# Antibody Fv variants against a bacterial cupin domain-containing protein

The target is a bacterial cupin domain-containing protein: MMNRREVCSLLPLLALTKSWAANDQTLSSRTWPFDELQAKTSGGHTTRPVVNGKISTGEHVEVHETTLDPGEMPHAPHKHAHSEFWLIREGTVELTINGQTHRLGPGGVGLATGNDHHGIKNVGTTPANYFVVAIGNME

The starting Fv, with each chain numbered sequentially: VH: QVQLQESGPGLVKPSQTLSLTCSFSGFLLNTDGMGVGWIRQPSGKGLEWLAYIFPDDYKHYNPSLKSRLTISKDTSKNQVSLKITSVTAADTAVYFCARFTPKGVDYWGQGTLVTVSS VL: DIQMTQSTSSLSASVGDRVTITCRASQRIRNYLAWYQQKPGKAVKLLIYYASKLQSGVPSRFSGSGSGTDYTLTISSLQQEDFATYFCQQNYREPLTFGQGTKLEIK

The two are predicted to dock like this:
Amino acid sequence: MMNRREVCSLLPLLALTKSWAANDQTLSSRTWPFDELQAKTSGGHTTRPVVNGKISTGEHVEVHETTLDPGEMPHAPHKHAHSEFWLIREGTVELTINGQTHRLGPGGVGLATGNDHHGIKNVGTTPANYFVVAIGNME
Amino acid sequence: QVQLQESGPGLVKPSQTLSLTCSFSGFLLNTDGMGVGWIRQPSGKGLEWLAYIFPDDYKHYNPSLKSRLTISKDTSKNQVSLKITSVTAADTAVYFCARFTPKGVDYWGQGTLVTVSS
Amino acid sequence: DIQMTQSTSSLSASVGDRVTITCRASQRIRNYLAWYQQKPGKAVKLLIYYASKLQSGVPSRFSGSGSGTDYTLTISSLQQEDFATYFCQQNYREPLTFGQGTKLEIK
């Protein structure tokens, strides 16, 4: 039988997020047109959840798109067991991984593996837009 | 009180390099998301952003001019400099130094006129 | 590049009038828009940022509004010191771009 857990891997769930019930089945193949993605604005950033659930091989995957205002971070730097990719579409970010900083512009990609201490900040004067792909057990 | 002041040559001959210096006071160039840079205004025309530089030496250039622009800073002197190579009459303008922030360009210098003429 | 258009290059009004200056972006800029005041012999002054937020030290008769591609600066009761050229500017994407300006003149 299925997982019923809903989690957004970037947010502490129960205090700050709306309920997000995970599908109790393995995720099905589909597409997500931009107009179907629901924007959630909090402080200096906007998040558009895409998917949060298991793929056919059993791994948990969470995907969202973030628009991050100039000078902002979506949250304080942190670490967790799952891995994350950042795929930069627009703007300039600084990705910090285990104390080392990396500046990324459009087309740039970052990976933090499990238990890396990481954070992302918009260090430009225009908004940044990027996708986050989180992979691995979220609990 | 934040102030920025431009200094430049006034007159430059075509094909030469235009060099500008901005001296600023009332703040340090040491805050993430805050840069110092340059905007120009040809006579009777609109404003054109040229470049800015951040505390970590990351540089942003207007793509249309990037091949001719070099921005640099001297943090110990509170100065930012711009060079424009191979100038033509189209580079005649008032050049402003300014502070770039997430809110916008919040402090500007008075501007300095540079004329490119034979 | 995002082009910013101020369709009115010059506008005449009297002291006490309500004045509206418009600015249109070539694509949606999601309120990443600022307004500036330029007077001869003075440094350019930031008035409004993020489409509607008043910069510190700017008189409350100035206000900004709009969304998407269409934005406005309003002066609710024009004062003699408000003679100036007004520019909009987007900071949604680089290159940062400005409108061509609207010169406000007293009748």
């Amino acid at each position: 039988m299925m997982n019923r857990r809903e989690v957004c891997s970037l947010l502490p769930l129960l205090a700050l997020t709306k309920s997000w019930a995970a599908n109790d089945q393995t995720l099905s193949s589909r597409t997500w047109p931009f107009d179907e993605l629901q924007a959630k604005t909090s402080g200096g950033h906007t998040t558009r959840p895409v998917v949060n659930g298991k793929i056919s091989t059993g791994e948990h995957v969470e995907v969202h798109e973030t628009t991050l205002d100039p000078g902002e971070m979506p949250h304080a730097p942190h670490k967790h067991a799952h891995s994350e990719f950042w795929l930069i579409r627009e703007g300039t970010v600084e990705l910090t991984i285990n104390g080392q900083t990396h500046r990324l512009g459009p087309g740039g990609v970052g990976l933090a593996t499990g238990n890396d201490h990481h954070g992302i900040k918009n260090v430009g004067t225009t908004p940044a837009n990027y996708f986050v792909v989180a992979i691995g057990n979220m609990e | 009180q934040v102030q920025l002041q431009e200094s430049g040559p006034g007159l430059v001959k075509p094909s030469q390099t235009l060099s500008l210096t901005c001296s600023f006071s009332g703040f340090l160039l040491n805050t993430d998301g805050m840069g110092v840079g340059w905007i120009r205004q040809p006579s009777g025309k609109g404003l054109e952003w040229l470049a800015y530089i951040f505390p970590d030496d990351y540089k942003h250039y207007n793509p249309s001019l990037k091949s001719r622009l070099t921005i640099s800073k001297d943090t110990s002197k509170n100065q930012v400099s711009l060079k424009i190579t191979s100038v033509t009459a189209a580079d005649t303008a008032v050049y402003f130094c300014a502070r770039f922030t997430p809110k916008g360009v919040d402090y500007w210098g008075q501007g300095t006129l540079v004329t490119v003429s034979s | 590049d995002i082009q910013m258009t101020q369709s009115t290059s010059s506008l005449s009004a009297s002291v006490g009038d309500r004045v509206t200056i418009t600015c249109r972006a070539s694509q949606r800029i999601r309120n990443y828009l600022a307004w500036y005041q330029q007077k001869p012999g003075k440094a350019v002054k930031l008035l409004i940022y993020y489409a509607s937020k008043l910069q510190s030290g700017v008189p409350s008769r100035f206000s900004g509004s709009g969304s998407g591609t269409d934005y406005t600066l309003t002066i609710s009761s024009l004062q003699q010191e408000d003679f100036a050229t007004y520019f909009c500017q987007q900071n949604y994407r680089e290159p940062l771009t400005f409108g061509q300006g609207t010169k406000l003149e007293i009748k």

However plausible they seem, the structures and binding effects described here are computed predictions, not measurements.

## Heavy-chain P102I

Heavy-chain P102 lies in CDR-H3. The starting design cannot be placed reliably on the target, so this proline's contacts are unknown. Does the P102I variant lose predicted affinity?

Prediction: No, it gains predicted affinity and becomes the current lead. The isoleucine rests against target P70, a nonpolar contact that may help settle the loop in this sequence context.

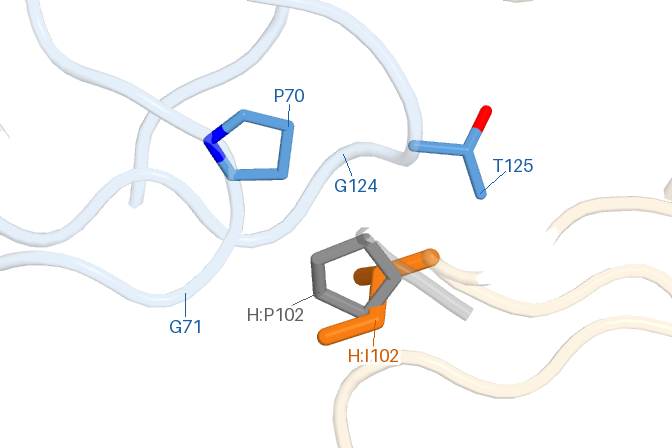
Heavy-chain P102I, with the old side chain in gray, the new one in orange, and target P70, G71, G124 and T125 in blue. In every panel, a dashed line is a polar contact in that particular model; only those that persist from model to model count as bonds in the text.

## Heavy-chain F54Y

In CDR-H2, heavy-chain F54 lies against target loop residues G124 and T125. Tyrosine adds a hydroxyl to its ring. What is the expected effect on binding?

Prediction: It is expected to diminish binding greatly, and the current lead keeps phenylalanine. The variant has no dependable binding mode, perhaps because the hydroxyl finds neither room nor a hydrogen-bond partner.

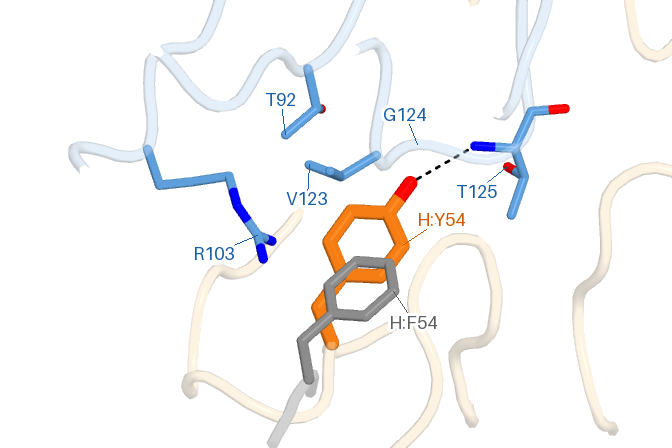
Heavy-chain F54Y with target T92, R103, V123, G124 and T125.

## Light-chain L96Y

Light-chain L96, in CDR-L3, only grazes target T126. What is the verdict on a larger, aromatic tyrosine here?

Prediction: Strongly detrimental to modelled binding, so leucine stays. No reliable complex emerges. The ring may be too bulky for a position that typically lies where the heavy and light chains meet.

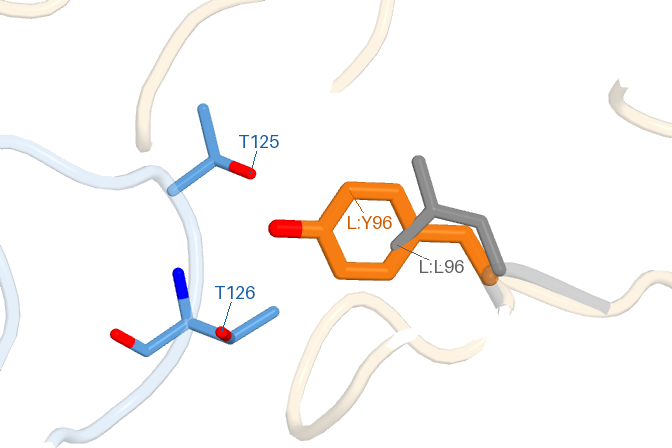
Light-chain L96Y laid onto the earlier design's pose, with target T125 and T126.

## Light-chain E94P

Light-chain E94, also in CDR-L3, makes no lasting contact with the target. How does predicted affinity change when it becomes proline?

Prediction: Predicted affinity falls sharply, and the substitution is dropped. The Fv's placement becomes uncertain, which the glutamate's contacts do not explain. Proline restricts the backbone and may distort a loop whose other residues meet the target.

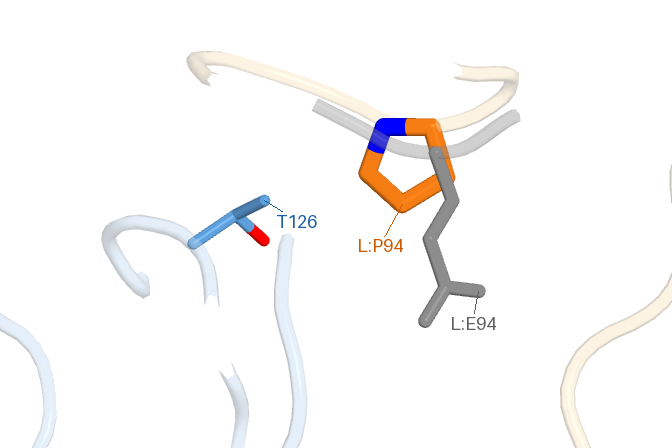
Light-chain E94P with target T126.

## Light-chain Y92F

The ring of light-chain Y92, in CDR-L3, sits against target P127. Phenylalanine removes its hydroxyl. Is Y92F predicted to improve on the current lead?

Prediction: No, the two are roughly equal, and tyrosine is retained. Phenylalanine meets target P127 too, suggesting that the ring supplies this contact and the hydroxyl adds little.

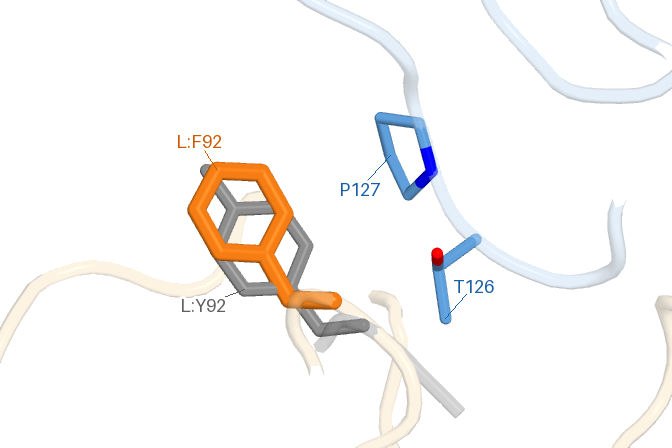
Light-chain Y92F with target T126 and P127.

## Heavy-chain Y58F

Heavy-chain Y58, in CDR-H2, leans on target T92 and R103 and hydrogen-bonds to the backbone of target G105. How is modelled binding affected by removing its hydroxyl?

Prediction: Positively, and Y58F joins the current lead. The hydrogen bond is gone, but the ring now nestles against target T92, R103, L104 and G105. Elsewhere, heavy-chain D32 gains a salt bridge to target R103 and contact with target V123. Losing the hydroxyl may let the heavy chain seat more snugly, outweighing the lost bond.

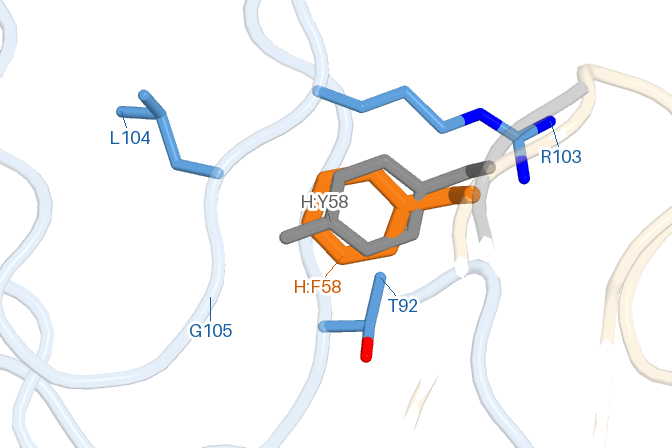
Heavy-chain Y58F with target T92, R103, L104 and G105.

## Heavy-chain F100M

Heavy-chain F100, in CDR-H3, makes only glancing contact with target T125. Methionine replaces its ring with a flexible nonpolar chain. Does the F100M variant lose predicted affinity?

Prediction: Yes, a great deal of predicted affinity is lost, so phenylalanine remains. The variant has no well-defined position on the target. Such a marginal contact cannot explain this, though an effect on the loop's shape is possible.

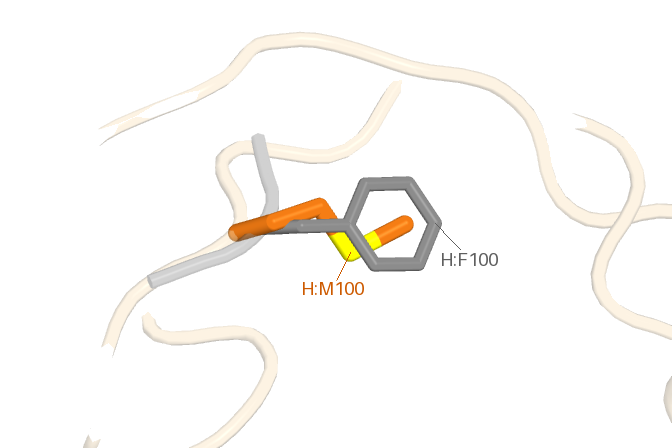
Heavy-chain F100M, with no target residue near enough to be drawn.

## Heavy-chain G33N

Heavy-chain G33, in CDR-H1, shares a backbone-to-backbone hydrogen bond with target V123. Asparagine adds an amide side chain. What effect on binding is expected?

Prediction: It is expected to enhance binding, and G33N is carried forward. The backbone bond survives, while the asparagine presses against target V123 and hydrogen-bonds to the backbone of target N122 and G124. An amide can both donate and accept hydrogen bonds, which probably suits this accessible stretch of main chain.

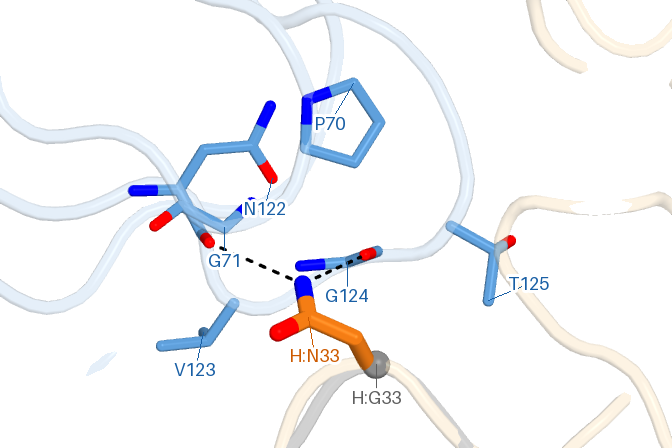
Heavy-chain G33N with target P70, G71 and N122 through T125.

## Heavy-chain F100T

Heavy-chain F100 still just brushes target T125. What is the verdict on threonine, a small, branched, polar residue?

Prediction: Neutral for modelled binding, so the current lead is unchanged. Threonine makes similarly faint contact with target T125. A ring therefore seems unnecessary, at least with heavy-chain N33 present, and the contacts do not reveal why methionine fares so differently.

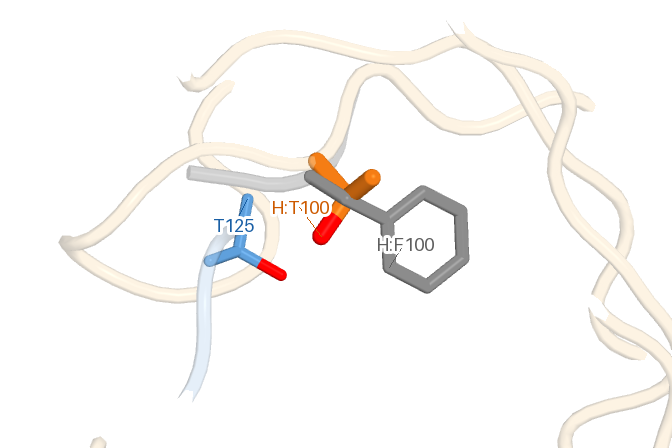
Heavy-chain F100T with target T125.

## Heavy-chain I102P

Heavy-chain I102 rests on target P70. This substitution restores the starting proline, now alongside heavy-chain N33 and F58. How does predicted affinity change?

Prediction: Predicted affinity rises, and proline returns to the current lead. It touches both P70 and T125 of the target. The preference at this position has reversed, so context appears to matter: proline's rigid ring may pay off only once other contacts hold the Fv in place.

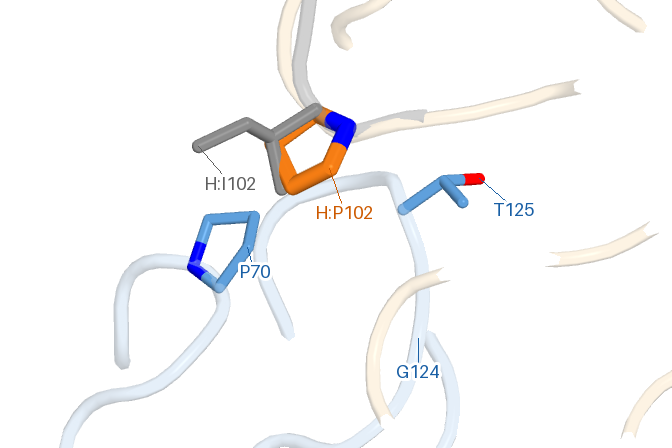
Heavy-chain I102P with target P70, G124 and T125.

## Heavy-chain F54N

Heavy-chain F54 covers target G124 and T125. Asparagine is smaller and polar. Is F54N predicted to be an improvement on the current lead?

Prediction: No, it is about level, and phenylalanine stays. Asparagine has no persistent target contact, and heavy-chain H60 loses its hydrogen bond to target T92. These contacts seem dispensable here. Taken with F54Y, this suggests that the position tolerates a smaller side chain more readily than a longer one.

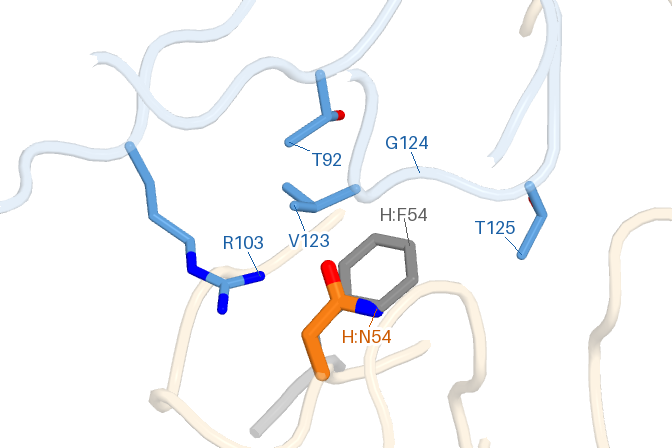
Heavy-chain F54N with target T92, R103, V123, G124 and T125.

## Heavy-chain D56P

Heavy-chain D56, in CDR-H2, forms a salt bridge with target R103. How is modelled binding affected by proline here?

Prediction: Very negatively, so aspartate is kept. No trustworthy bound arrangement is found. Proline removes the negative charge and may also bend the loop, and this variant cannot separate the two effects.

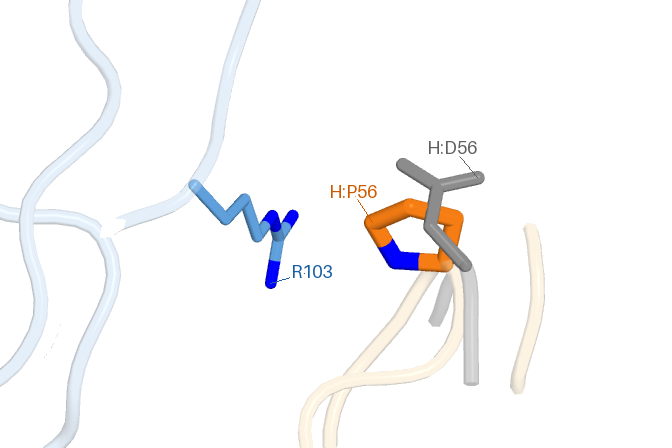
Heavy-chain D56P laid onto the earlier design's pose, with target R103.

## Heavy-chain P55H

Heavy-chain P55, in CDR-H2, does not consistently touch the target. Histidine brings a polar ring and a freer backbone. Does the P55H variant lose predicted affinity?

Prediction: No, it gains predicted affinity and becomes the current lead. The histidine hydrogen-bonds to target R103. An additional partner for this arginine is the likely reason, although relaxing the backbone may contribute.

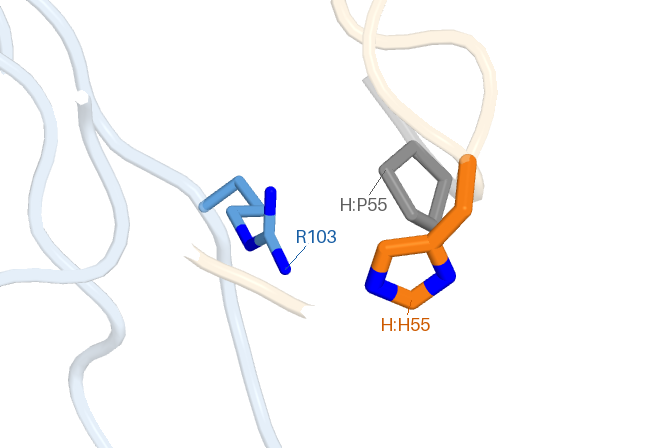
Heavy-chain P55H with target R103.

## Heavy-chain G35A

Heavy-chain G35, in CDR-H1, has no stable contact with the target. Alanine adds a methyl group. What is the expected effect on binding?

Prediction: It is expected to have essentially no effect, and glycine is retained. Alanine only just reaches target T125, apparently too lightly to matter.

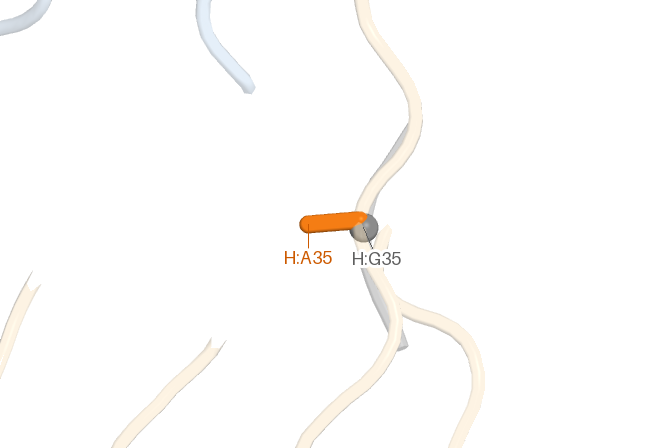
Heavy-chain G35A, with no target residue near enough to be drawn.

## Heavy-chain F58E

Heavy-chain F58 lies across target T92, R103 and G105. Glutamate exchanges the ring for a negative charge near that arginine. What is the verdict?

Prediction: Severely detrimental to modelled binding, so the current lead stands. The Fv no longer adopts a reliable position. Both tyrosine and phenylalanine fit against this patch, so it probably needs a broad, flat surface that an opposite charge cannot replace.

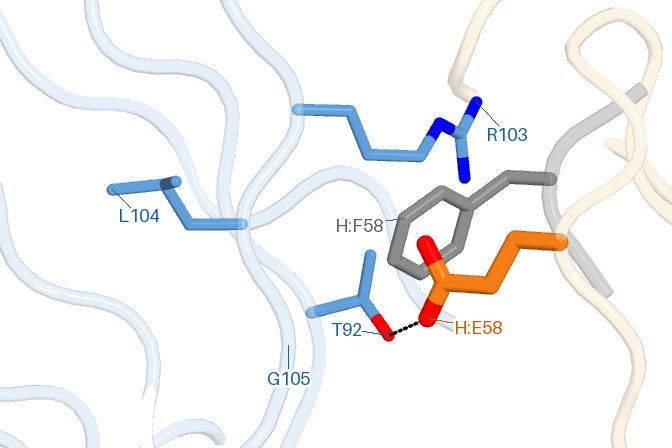
Heavy-chain F58E with target T92, R103, L104 and G105.

## Heavy-chain G33N/P55H/Y58F

The best design overall carries heavy-chain G33N/P55H/Y58F, with heavy-chain P102 restored and the light chain unchanged. It has a confidently modelled interface and is predicted to bind far better than the start.

Its sequence: VH: QVQLQESGPGLVKPSQTLSLTCSFSGFLLNTDNMGVGWIRQPSGKGLEWLAYIFHDDFKHYNPSLKSRLTISKDTSKNQVSLKITSVTAADTAVYFCARFTPKGVDYWGQGTLVTVSS VL: DIQMTQSTSSLSASVGDRVTITCRASQRIRNYLAWYQQKPGKAVKLLIYYASKLQSGVPSRFSGSGSGTDYTLTISSLQQEDFATYFCQQNYREPLTFGQGTKLEIK

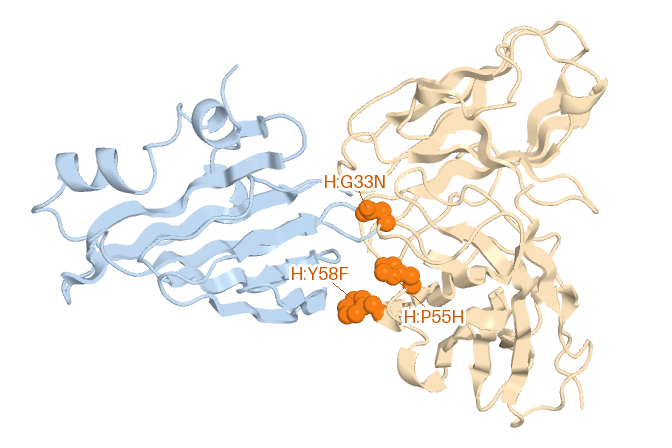
The whole final complex, with the target in pale blue, the binder in pale orange, and the side chains of heavy-chain G33N/P55H/Y58F as orange spheres.

## What this target wants from a binder

The predictions favor surrounding target R103 with complementary heavy-chain residues: acidic D32 and D56 for salt bridges, H55 for a hydrogen bond, and a hydroxyl-free aromatic ring at position 58. Heavy-chain D32 also pairs with target K121, although it lies near the like-charged target E94.

Along target N122 to T125, they favor hydrogen bonds to the backbone, notably from an amide at heavy-chain position 33. Heavy-chain Y52 and light-chain N91 hydrogen-bond to target T125, and with heavy-chain N33 and F58 in place, proline is preferred to isoleucine at heavy-chain position 102, against target P70 and T125.

Light-chain Y32 and Y92 provide rings against target P127, with phenylalanine serving about equally at position 92. Light-chain R30 and R93 form salt bridges with target D69 and E90, respectively, though no variant tests their importance.

The predictions disfavor proline at heavy-chain 56 or light-chain 94, tyrosine at heavy-chain 54 or light-chain 96, glutamate at heavy-chain 58, and methionine at heavy-chain 100. Several of these positions scarcely meet the target, so sparse contact does not make a residue safe to replace.